# A helical minibinder against a RovC-like DNA-binding domain

The starting design was a 64-residue minibinder modelled with its first and third helices lying against a largely helical face of the target. That target was the T6SS transcription factor RovC-like DNA binding domain-containing protein from Alphaproteobacteria, and the sequence used may be a single domain of it.

Target sequence: MRTSAELDPDVADEAPTGDAITAYDEQHFVTYLRLLDAKAENADWKEVARIVLHRDPVAEELRSYRCWQSHLERAQWLSREGYKRLLEQAAANNA

Starting design: SQREKEAIFQRIFIAFVRALSDREALERVYRRAYELVKGDPELVRVLDLFFEYFMRRLEEKEAQ

A model of the two together, with the target as the first chain:
């Protein structure tokens, strides 16, 4: 059974940075995937922030933009490089 | 060909994320991905590591 936390978890104002996968990242894989999909479709960042990140870009434009930008950048890093950190972790557990 | 391997890894990772809370979906992703990569031992190893990672996460959630 899926929980709301898996499908639509609470979103922090800014995504993690750094080269390691965090627990926050693992809870937000679906969020990151939705951001990547929206970016590929050239969706308006304000609508993405509202729908995917549950922010109000009309009331809090700068905070919403930072939330969107940081999470999109994290999603891009994860898809390009960060997944390799998961492989390193899995390989170490099997050793 | 290294960029091609990275693109395959991205596709596999994304497919598993979409299947993340459903054991049958994870197994289906594995079977389909295996048919794509079975000729390359490095890609098979990566597929196996991803599958083990996501299955472990599913098992942890089922134990809650």
């Amino acid at each position: 059974m899926r929980t709301s936390a898996e499908l639509d978890p609470d979103v922090a104002d800014e995504a993690p940075t750094g080269d390691a996968i965090t627990a926050y990242d693992e809870q937000h894989f679906v969020t990151y995937l939705r951001l990547l999909d929206a970016k590929a479709e050239n969706a308006d960042w304000k609508e993405v922030a509202r729908i995917v990140l549950h922010r109000d870009p009309v009331a809090e434009e700068l905070r919403s933009y930072r939330c969107w930008q940081s999470h999109l950048e994290r999603a891009q890093w994860l898809s390009r490089e960060g997944y390799k950190r998961l492989l390193e972790q899995a390989a170490a557990n099997n050793a | 060909s290294q960029r091609e391997k990275e693109a395959i890894f991205q596709r596999i990772f994304i497919a598993f994320v979409r299947a993340l809370s459903d054991r049958e979906a994870l197994e289906r992703v594995y079977r389909r991905a295996y048919e794509l990569v079975k000729g390359d031992p490095e890609l098979v190893r990566v597929l196996d590591l991803f599958f083990e990672y996501f299955m472990r996460r599913l098992e942890e959630k089922e134990a809650q």

On binder helix 1, F9, F13, I14 and V17 covered a hydrophobic surface formed by target F29, L33, L78, Y83 and L86. Helix 3 ran from target L87, A90 and A91 back toward F29. Around these contacts, binder E6, R18 and R57 formed salt bridges with target K84, D37 and E26, respectively.

All structures and all gains or losses in binding were computed, and none was checked by experiment. Each variant was built on and compared with the template, meaning the best design up to that point.

## 1. K61R

Binder K61, on helix 3, had no lasting contact with the target. The predicted effect of changing it to arginine was a tighter hold. R61 lay against target E6 and formed a salt bridge with it, while binder F13 lost contact with target L86. Arginine's longer reach and broad charged group probably engaged the glutamate more readily than lysine could. K61R entered the template.

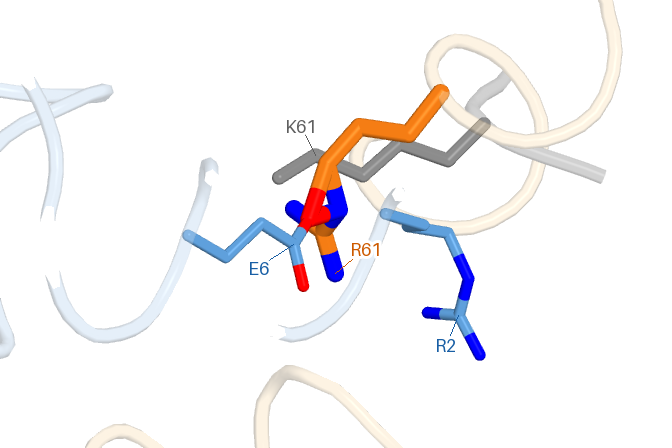
K61R near target R2 and E6, with the old side chain in gray, the new one in orange and target residues in blue. These views use one predicted model apiece and draw its polar contacts as dashes; a bond that most other predictions lack is treated as absent in the text.

## 2. F13M and F54V

Binder F13 rested on target F29, L78 and Y83, and binder F54 also touched F29. The variant with methionine and valine in their places was expected to bind far less tightly than the template. It could not be placed reliably on the target. Removing both rings probably left the hydrophobic center underfilled, although the cost could not be assigned to either change.

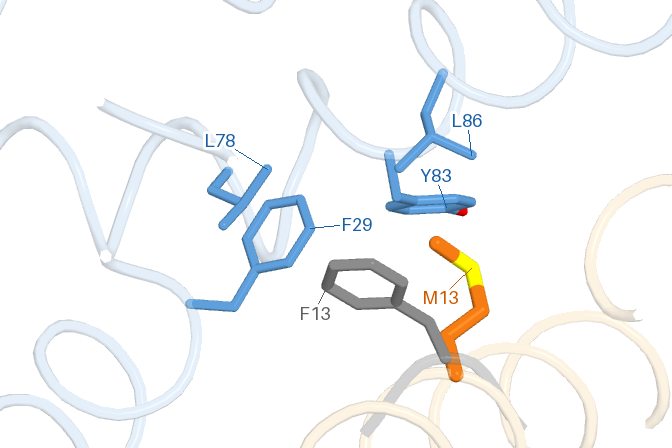
F13M overlaid on the template's pose, with target F29, L78, Y83 and L86.

## 3. V17N

Binder V17, on helix 1, sat against target F29 and L33. Asparagine at this position appeared, in the prediction, to be strongly unfavorable to binding. No dependable bound arrangement emerged. Asparagine is close to valine in size, but its amide needs hydrogen-bond partners, which this nonpolar patch probably could not supply.

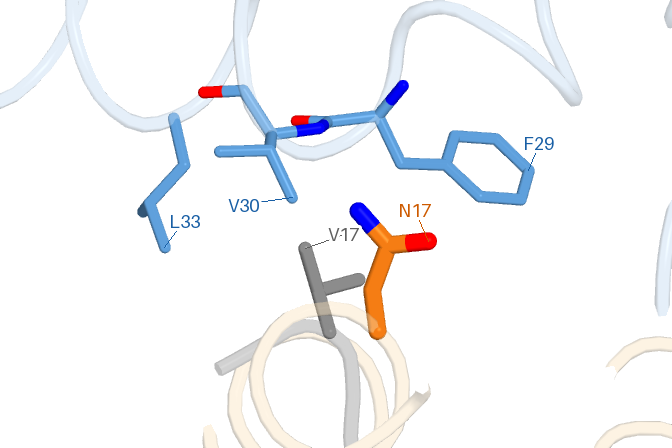
V17N overlaid on the template's pose, with target F29, V30 and L33.

## 4. F54I and R61S

Binder F54 touched target F29, and binder R61 paired with target E6. Changing them to isoleucine and serine tended to worsen computed binding greatly, and the binder's position became uncertain. Isoleucine lacks the flat aromatic face, and serine is short and uncharged, so both packing and charge pairing may have suffered. Their shares were not separated.

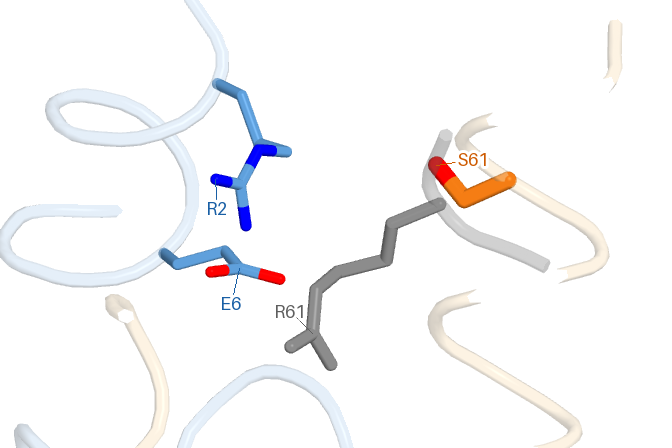
R61S overlaid on the template's pose, with target R2 and E6.

## 5. V17E

This change put glutamate in place of binder V17, which contacted target F29 and L33. The modelled effect was a much looser hold, with no trustworthy structure for the complex. As with asparagine, the likely difficulty was stripping water from a polar group to set it against hydrophobic side chains, here with a full charge to bury.

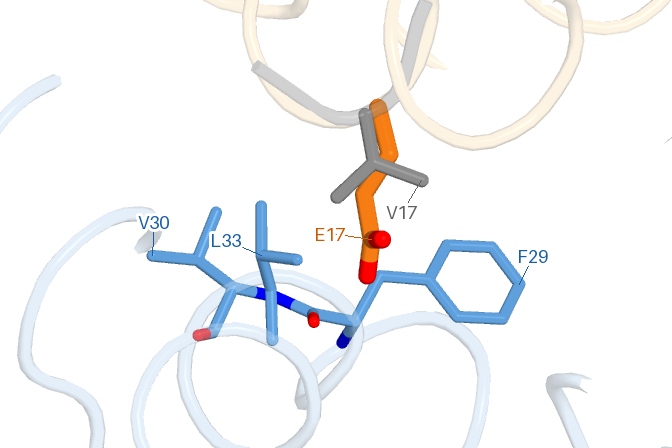
V17E superimposed on the template's pose, beside target F29, V30 and L33.

## 6. R18L

Binder R18, on helix 1, lay along target L33 and formed a salt bridge with target D37. The R18L variant was predicted to bind much more weakly than the template, and its placement was unresolved. Leucine could in principle replace the nonpolar stem of arginine, but it offers nothing to an aspartate, which suggested that the charged tip mattered.

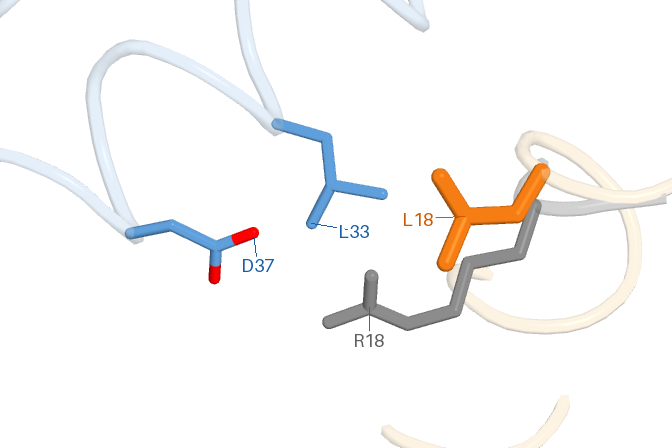
R18L superimposed on the template's pose, beside target L33 and D37.

## 7. R18V

Valine replaced the same binder arginine, the partner of target L33 and D37. In the calculation, this seemed highly unfavorable to binding, and no convincing complex formed. Valine cannot make the salt bridge either. Its short, branched side chain is also less suited to a helix, which may have added to the cost.

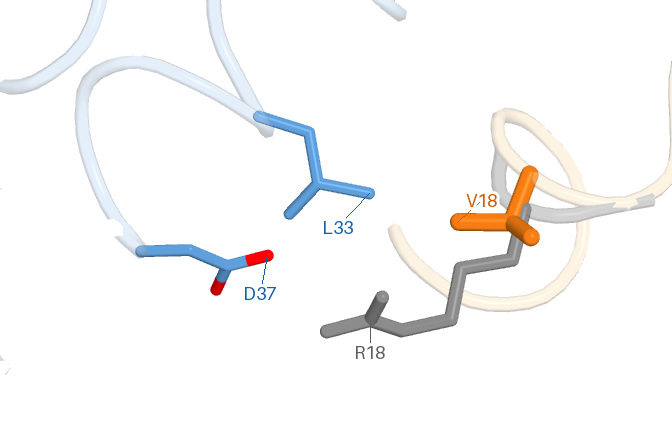
R18V laid onto the template's pose, with target L33 and D37.

## 8. L20Q

Binder L20, in the loop after helix 1, touched target E6, F29 and V30 in the template. Glutamine there tended to worsen predicted binding sharply. The variant had no well-defined position on the target. A plausible reason was that target F29 and V30 needed a nonpolar neighbor, even one supplied by a loop.

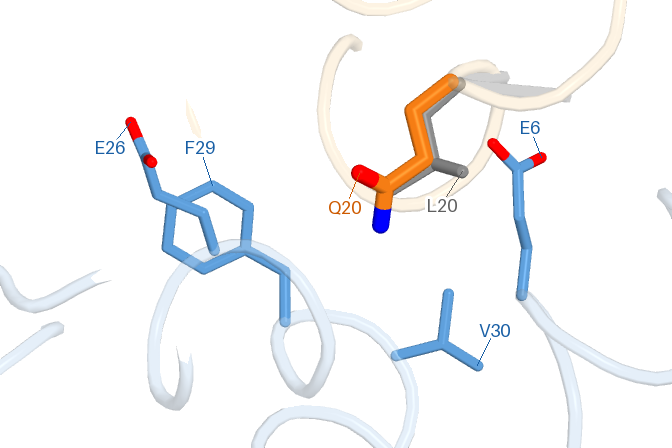
L20Q laid onto the template's pose, with target E6, E26, F29 and V30.

## 9. F50L

Binder F50, on helix 3, leaned on target L87 and was changed to leucine. The computed effect on the binder's hold was a large loosening, and the model was too uncertain to show new contacts. Since leucine is also hydrophobic, the ring's size and shape probably mattered, either against the target or in supporting the binder's own helices.

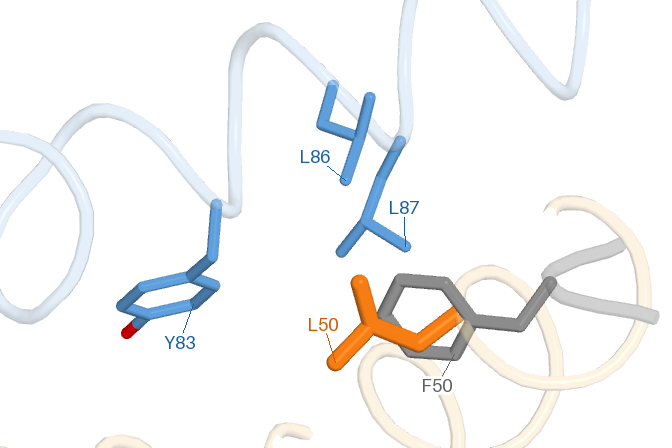
F50L with target Y83, L86 and L87.

## 10. L20I

Isoleucine replaced binder L20, the loop residue against target E6, F29 and V30. This variant was expected to bind more tightly than the template. I20 still touched target E6 and F29 but no longer V30, and binder F13 regained target L86. Unlike glutamine, isoleucine kept the site nonpolar, and its different branching may have let helix 1 settle more favorably. L20I was carried forward with K61R.

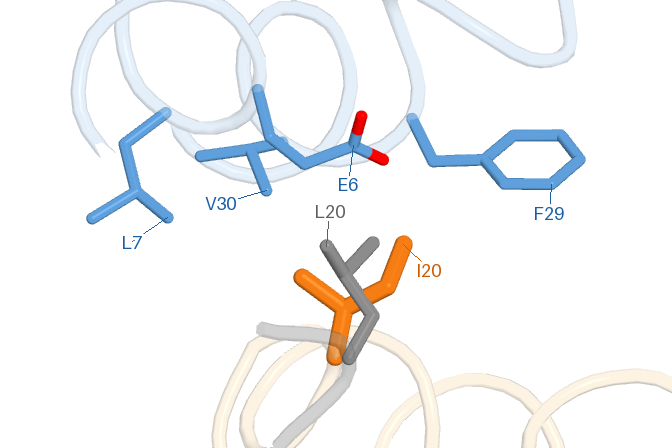
L20I with target E6, L7, F29 and V30.

## 11. R18M

Binder R18, still against target L33 and paired with D37, was changed to methionine. Placed in the new template, this appeared very unfavorable to modelled binding, and no reliable binding mode was found. Methionine comes closer to arginine's length and flexibility than leucine or valine does. The shared outcome of all three therefore pointed to the missing charge.

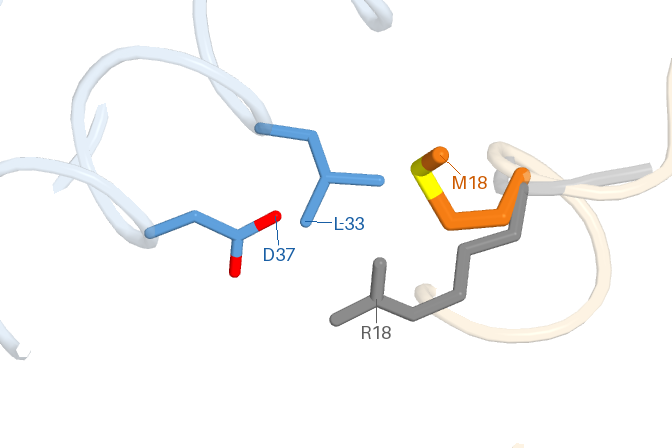
R18M overlaid on the template's pose, with target L33 and D37.

## 12. R61H and Q64D

Binder R61 formed a salt bridge with target E6, while the binder's last residue, Q64, had no persistent partner. Together, histidine and aspartate at these positions tended to worsen predicted binding.

H61 kept contact with target E6 through a hydrogen bond in place of the salt bridge, and D64 only grazed target R2. Binder R57 also lost its packing and salt bridge with target E26. Weaker charge pairing at this end of helix 3 was a likely cause, though neither change was tested alone.

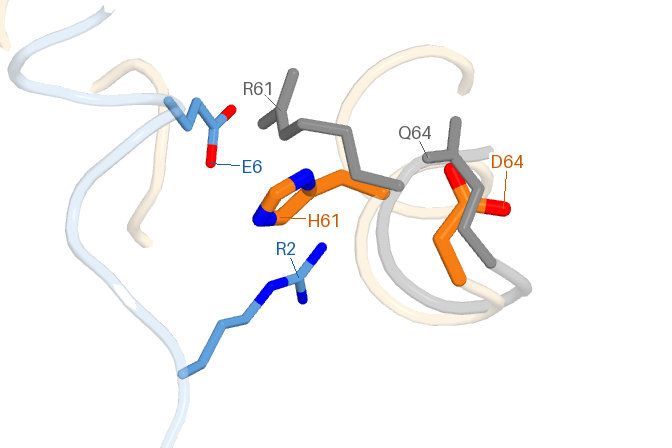
R61H and Q64D with target R2 and E6.

## 13. F50D

In this template, binder F50 touched target Y83 as well as L87. The predicted effect of changing it to aspartate was a far looser hold. The complex could not be modelled with any certainty. Aspartate removed the ring, as leucine had, and probably added the penalty of a charge in hydrophobic surroundings.

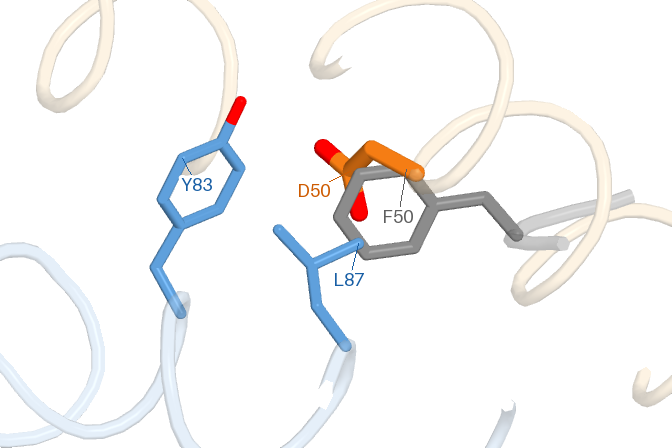
F50D with target Y83 and L87.

## 14. R57M

Binder R57, on helix 3, lay against target E26, making a salt bridge to its side chain and a hydrogen bond to its backbone. The R57M variant was expected to bind about as well as the template.

M57 gave up the polar bonds and nestled against target E26 and F29. Elsewhere, binder S21 met target R2, while binder E6, Q10 and F13 lost packing with target K84, S79 and F29, respectively. The new contacts may have roughly offset the losses. The template retained R57.

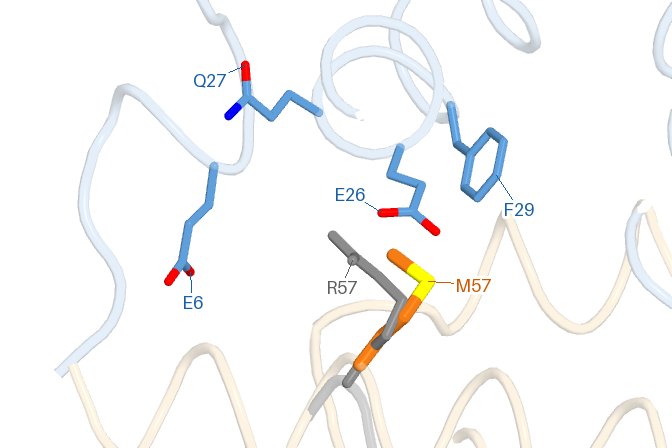
R57M with target E6, E26, Q27 and F29.

## 15. I14F

Binder I14, on helix 1, made only glancing contact with target L33. Phenylalanine in its place appeared favorable to predicted binding. F14 spread across target L33, L36, L78 and S79, and binder Q10 exchanged its packing on target S79 for a hydrogen bond. The larger ring seemed to fill a mostly hydrophobic space between target helices that isoleucine had left open. I14F joined the template.

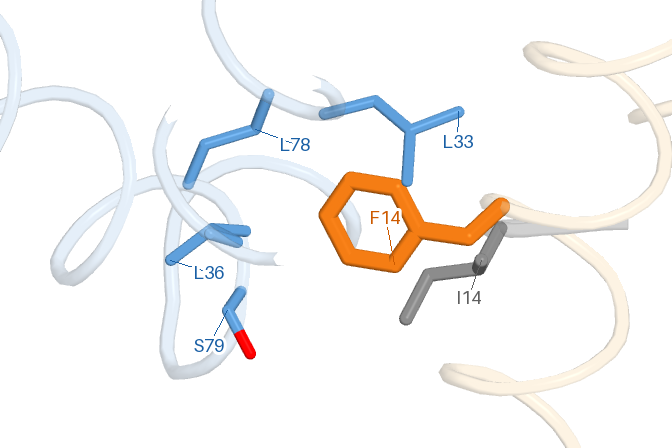
I14F with target L33, L36, L78 and S79.

## 16. F14H and F50I

Binder F14 covered target L33, L36, L78 and S79, and binder F50 rested on target L87. Changing them to histidine and isoleucine tended to weaken computed binding by a large margin.

H14 reached only target L33, while I50 stayed on L87. The backbone hydrogen bond between binder E6 and target Y83 disappeared, as did the contact of binder L49 with target A90. The smaller, more polar histidine probably suited its site poorly, but the earlier results at position 50 suggested that losing that ring could also have contributed.

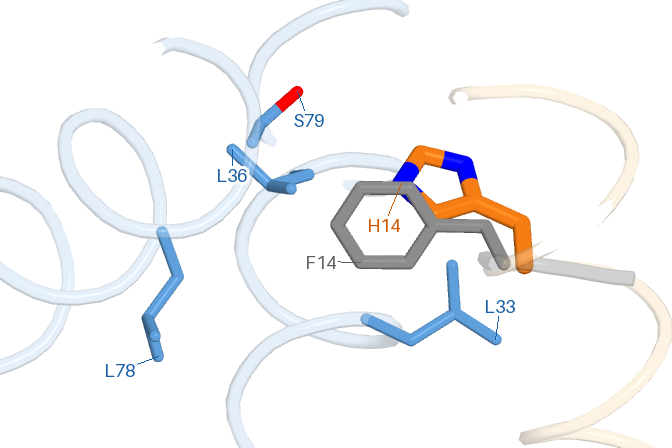
F14H with target L33, L36, L78 and S79.

## 17. F9L and V46D

Binder F9, on helix 1, touched target Y83, and binder V46, on helix 3, touched target L87. They were changed to leucine and aspartate. The modelled effect was a tighter hold.

L9 and D46 kept the same partners, so the contacts did not explain the gain, and neither change could be credited alone. The acceptance of a charge at position 46 suggested a site more open to water than position 50. Both changes were carried forward.

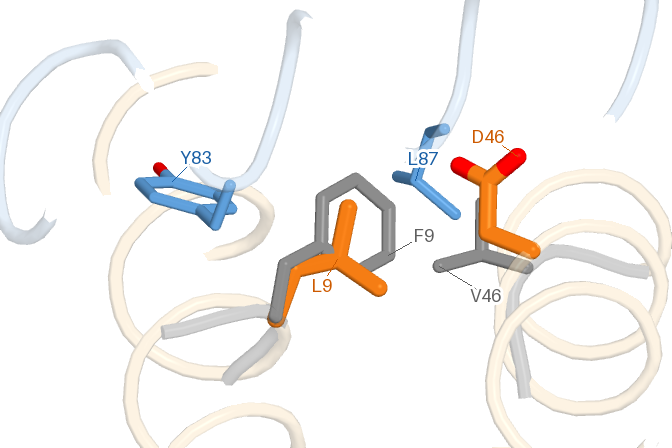
F9L and V46D with target Y83 and L87.

## 18. F50I and R61M

Binder F50 now contacted target Y83, L86 and L87, and binder R61 remained paired with target E6. The variant with isoleucine and methionine at these positions was predicted to bind less tightly than the template.

I50 retained only target L87, and M61 touched target E6 without a salt bridge. Binder L9 also lost target Y83, and binder R57 lost its salt bridge to target E26. Reduced hydrophobic coverage and weaker charge pairing were both plausible causes, and this variant did not distinguish them.

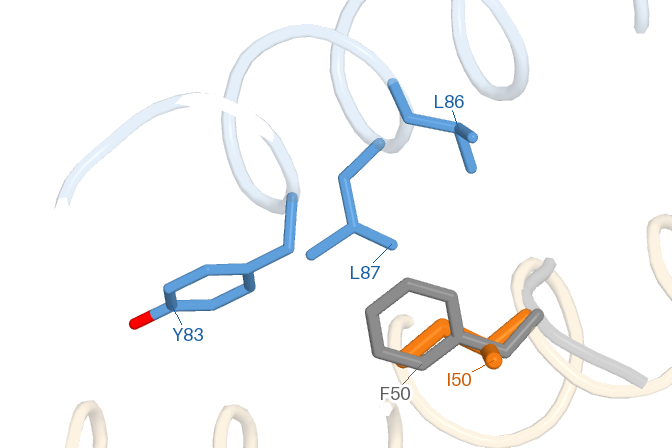
F50I with target Y83, L86 and L87.

## 19. F54D

Binder F54, on helix 3, lay against target F29. Aspartate in its place seemed unfavorable to computed binding. D54 made no consistent contact with the target, and binder R57 picked up target F29 while losing its salt bridge to E26. The loss of nonpolar cover over F29 was the likely cost, perhaps partly made up by R57. The setback was milder than in the earlier variants at position 54, but those carried second changes and used a different template.

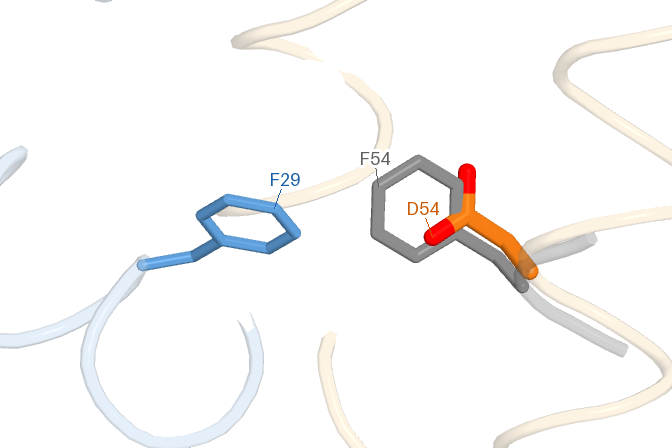
F54D with target F29.

## The final design

The best design overall was variant 17, which carried F9L, I14F, L20I, V46D and K61R. It was predicted to bind far better than the starting design, and its interface was modelled with confidence.

Final sequence: SQREKEAILQRIFFAFVRAISDREALERVYRRAYELVKGDPELVRDLDLFFEYFMRRLEEREAQ

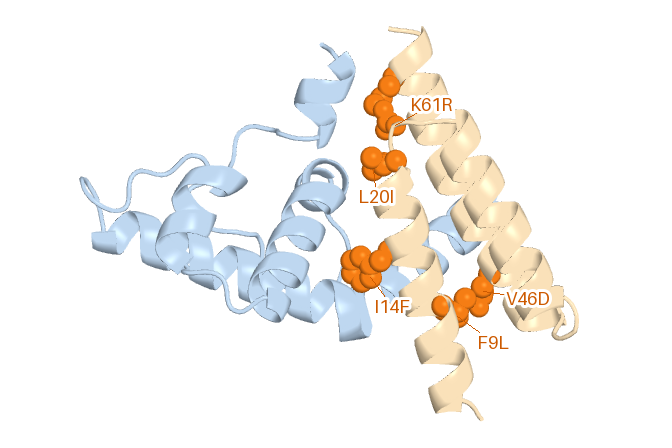
The whole final complex, with the target in pale blue, the binder in pale orange and side chains that differ from the start as orange spheres.

## What this target wants from a binder

The predictions favored a broad hydrophobic center over target F29, L33, L36, L78, Y83, L86 and L87. Phenylalanine was preferred at binder positions 14, 50 and 54. Binder F13 also sat centrally, though it was changed only together with F54. Near target F29, the favored residues were branched and nonpolar, with valine at binder position 17 and isoleucine at 20.

Around that center, the predictions favored arginine at binder position 18, facing target D37, and at 61, facing target E6. Other binder sites were more permissive: methionine served about as well as arginine at 57, and leucine at 9 with aspartate at 46 was favored as a pair.

The predictions argued against polar side chains at binder positions 17 and 20, aspartate at 50 or 54, and nonpolar replacements for R18. At position 50, even a smaller hydrophobic residue such as leucine was best avoided.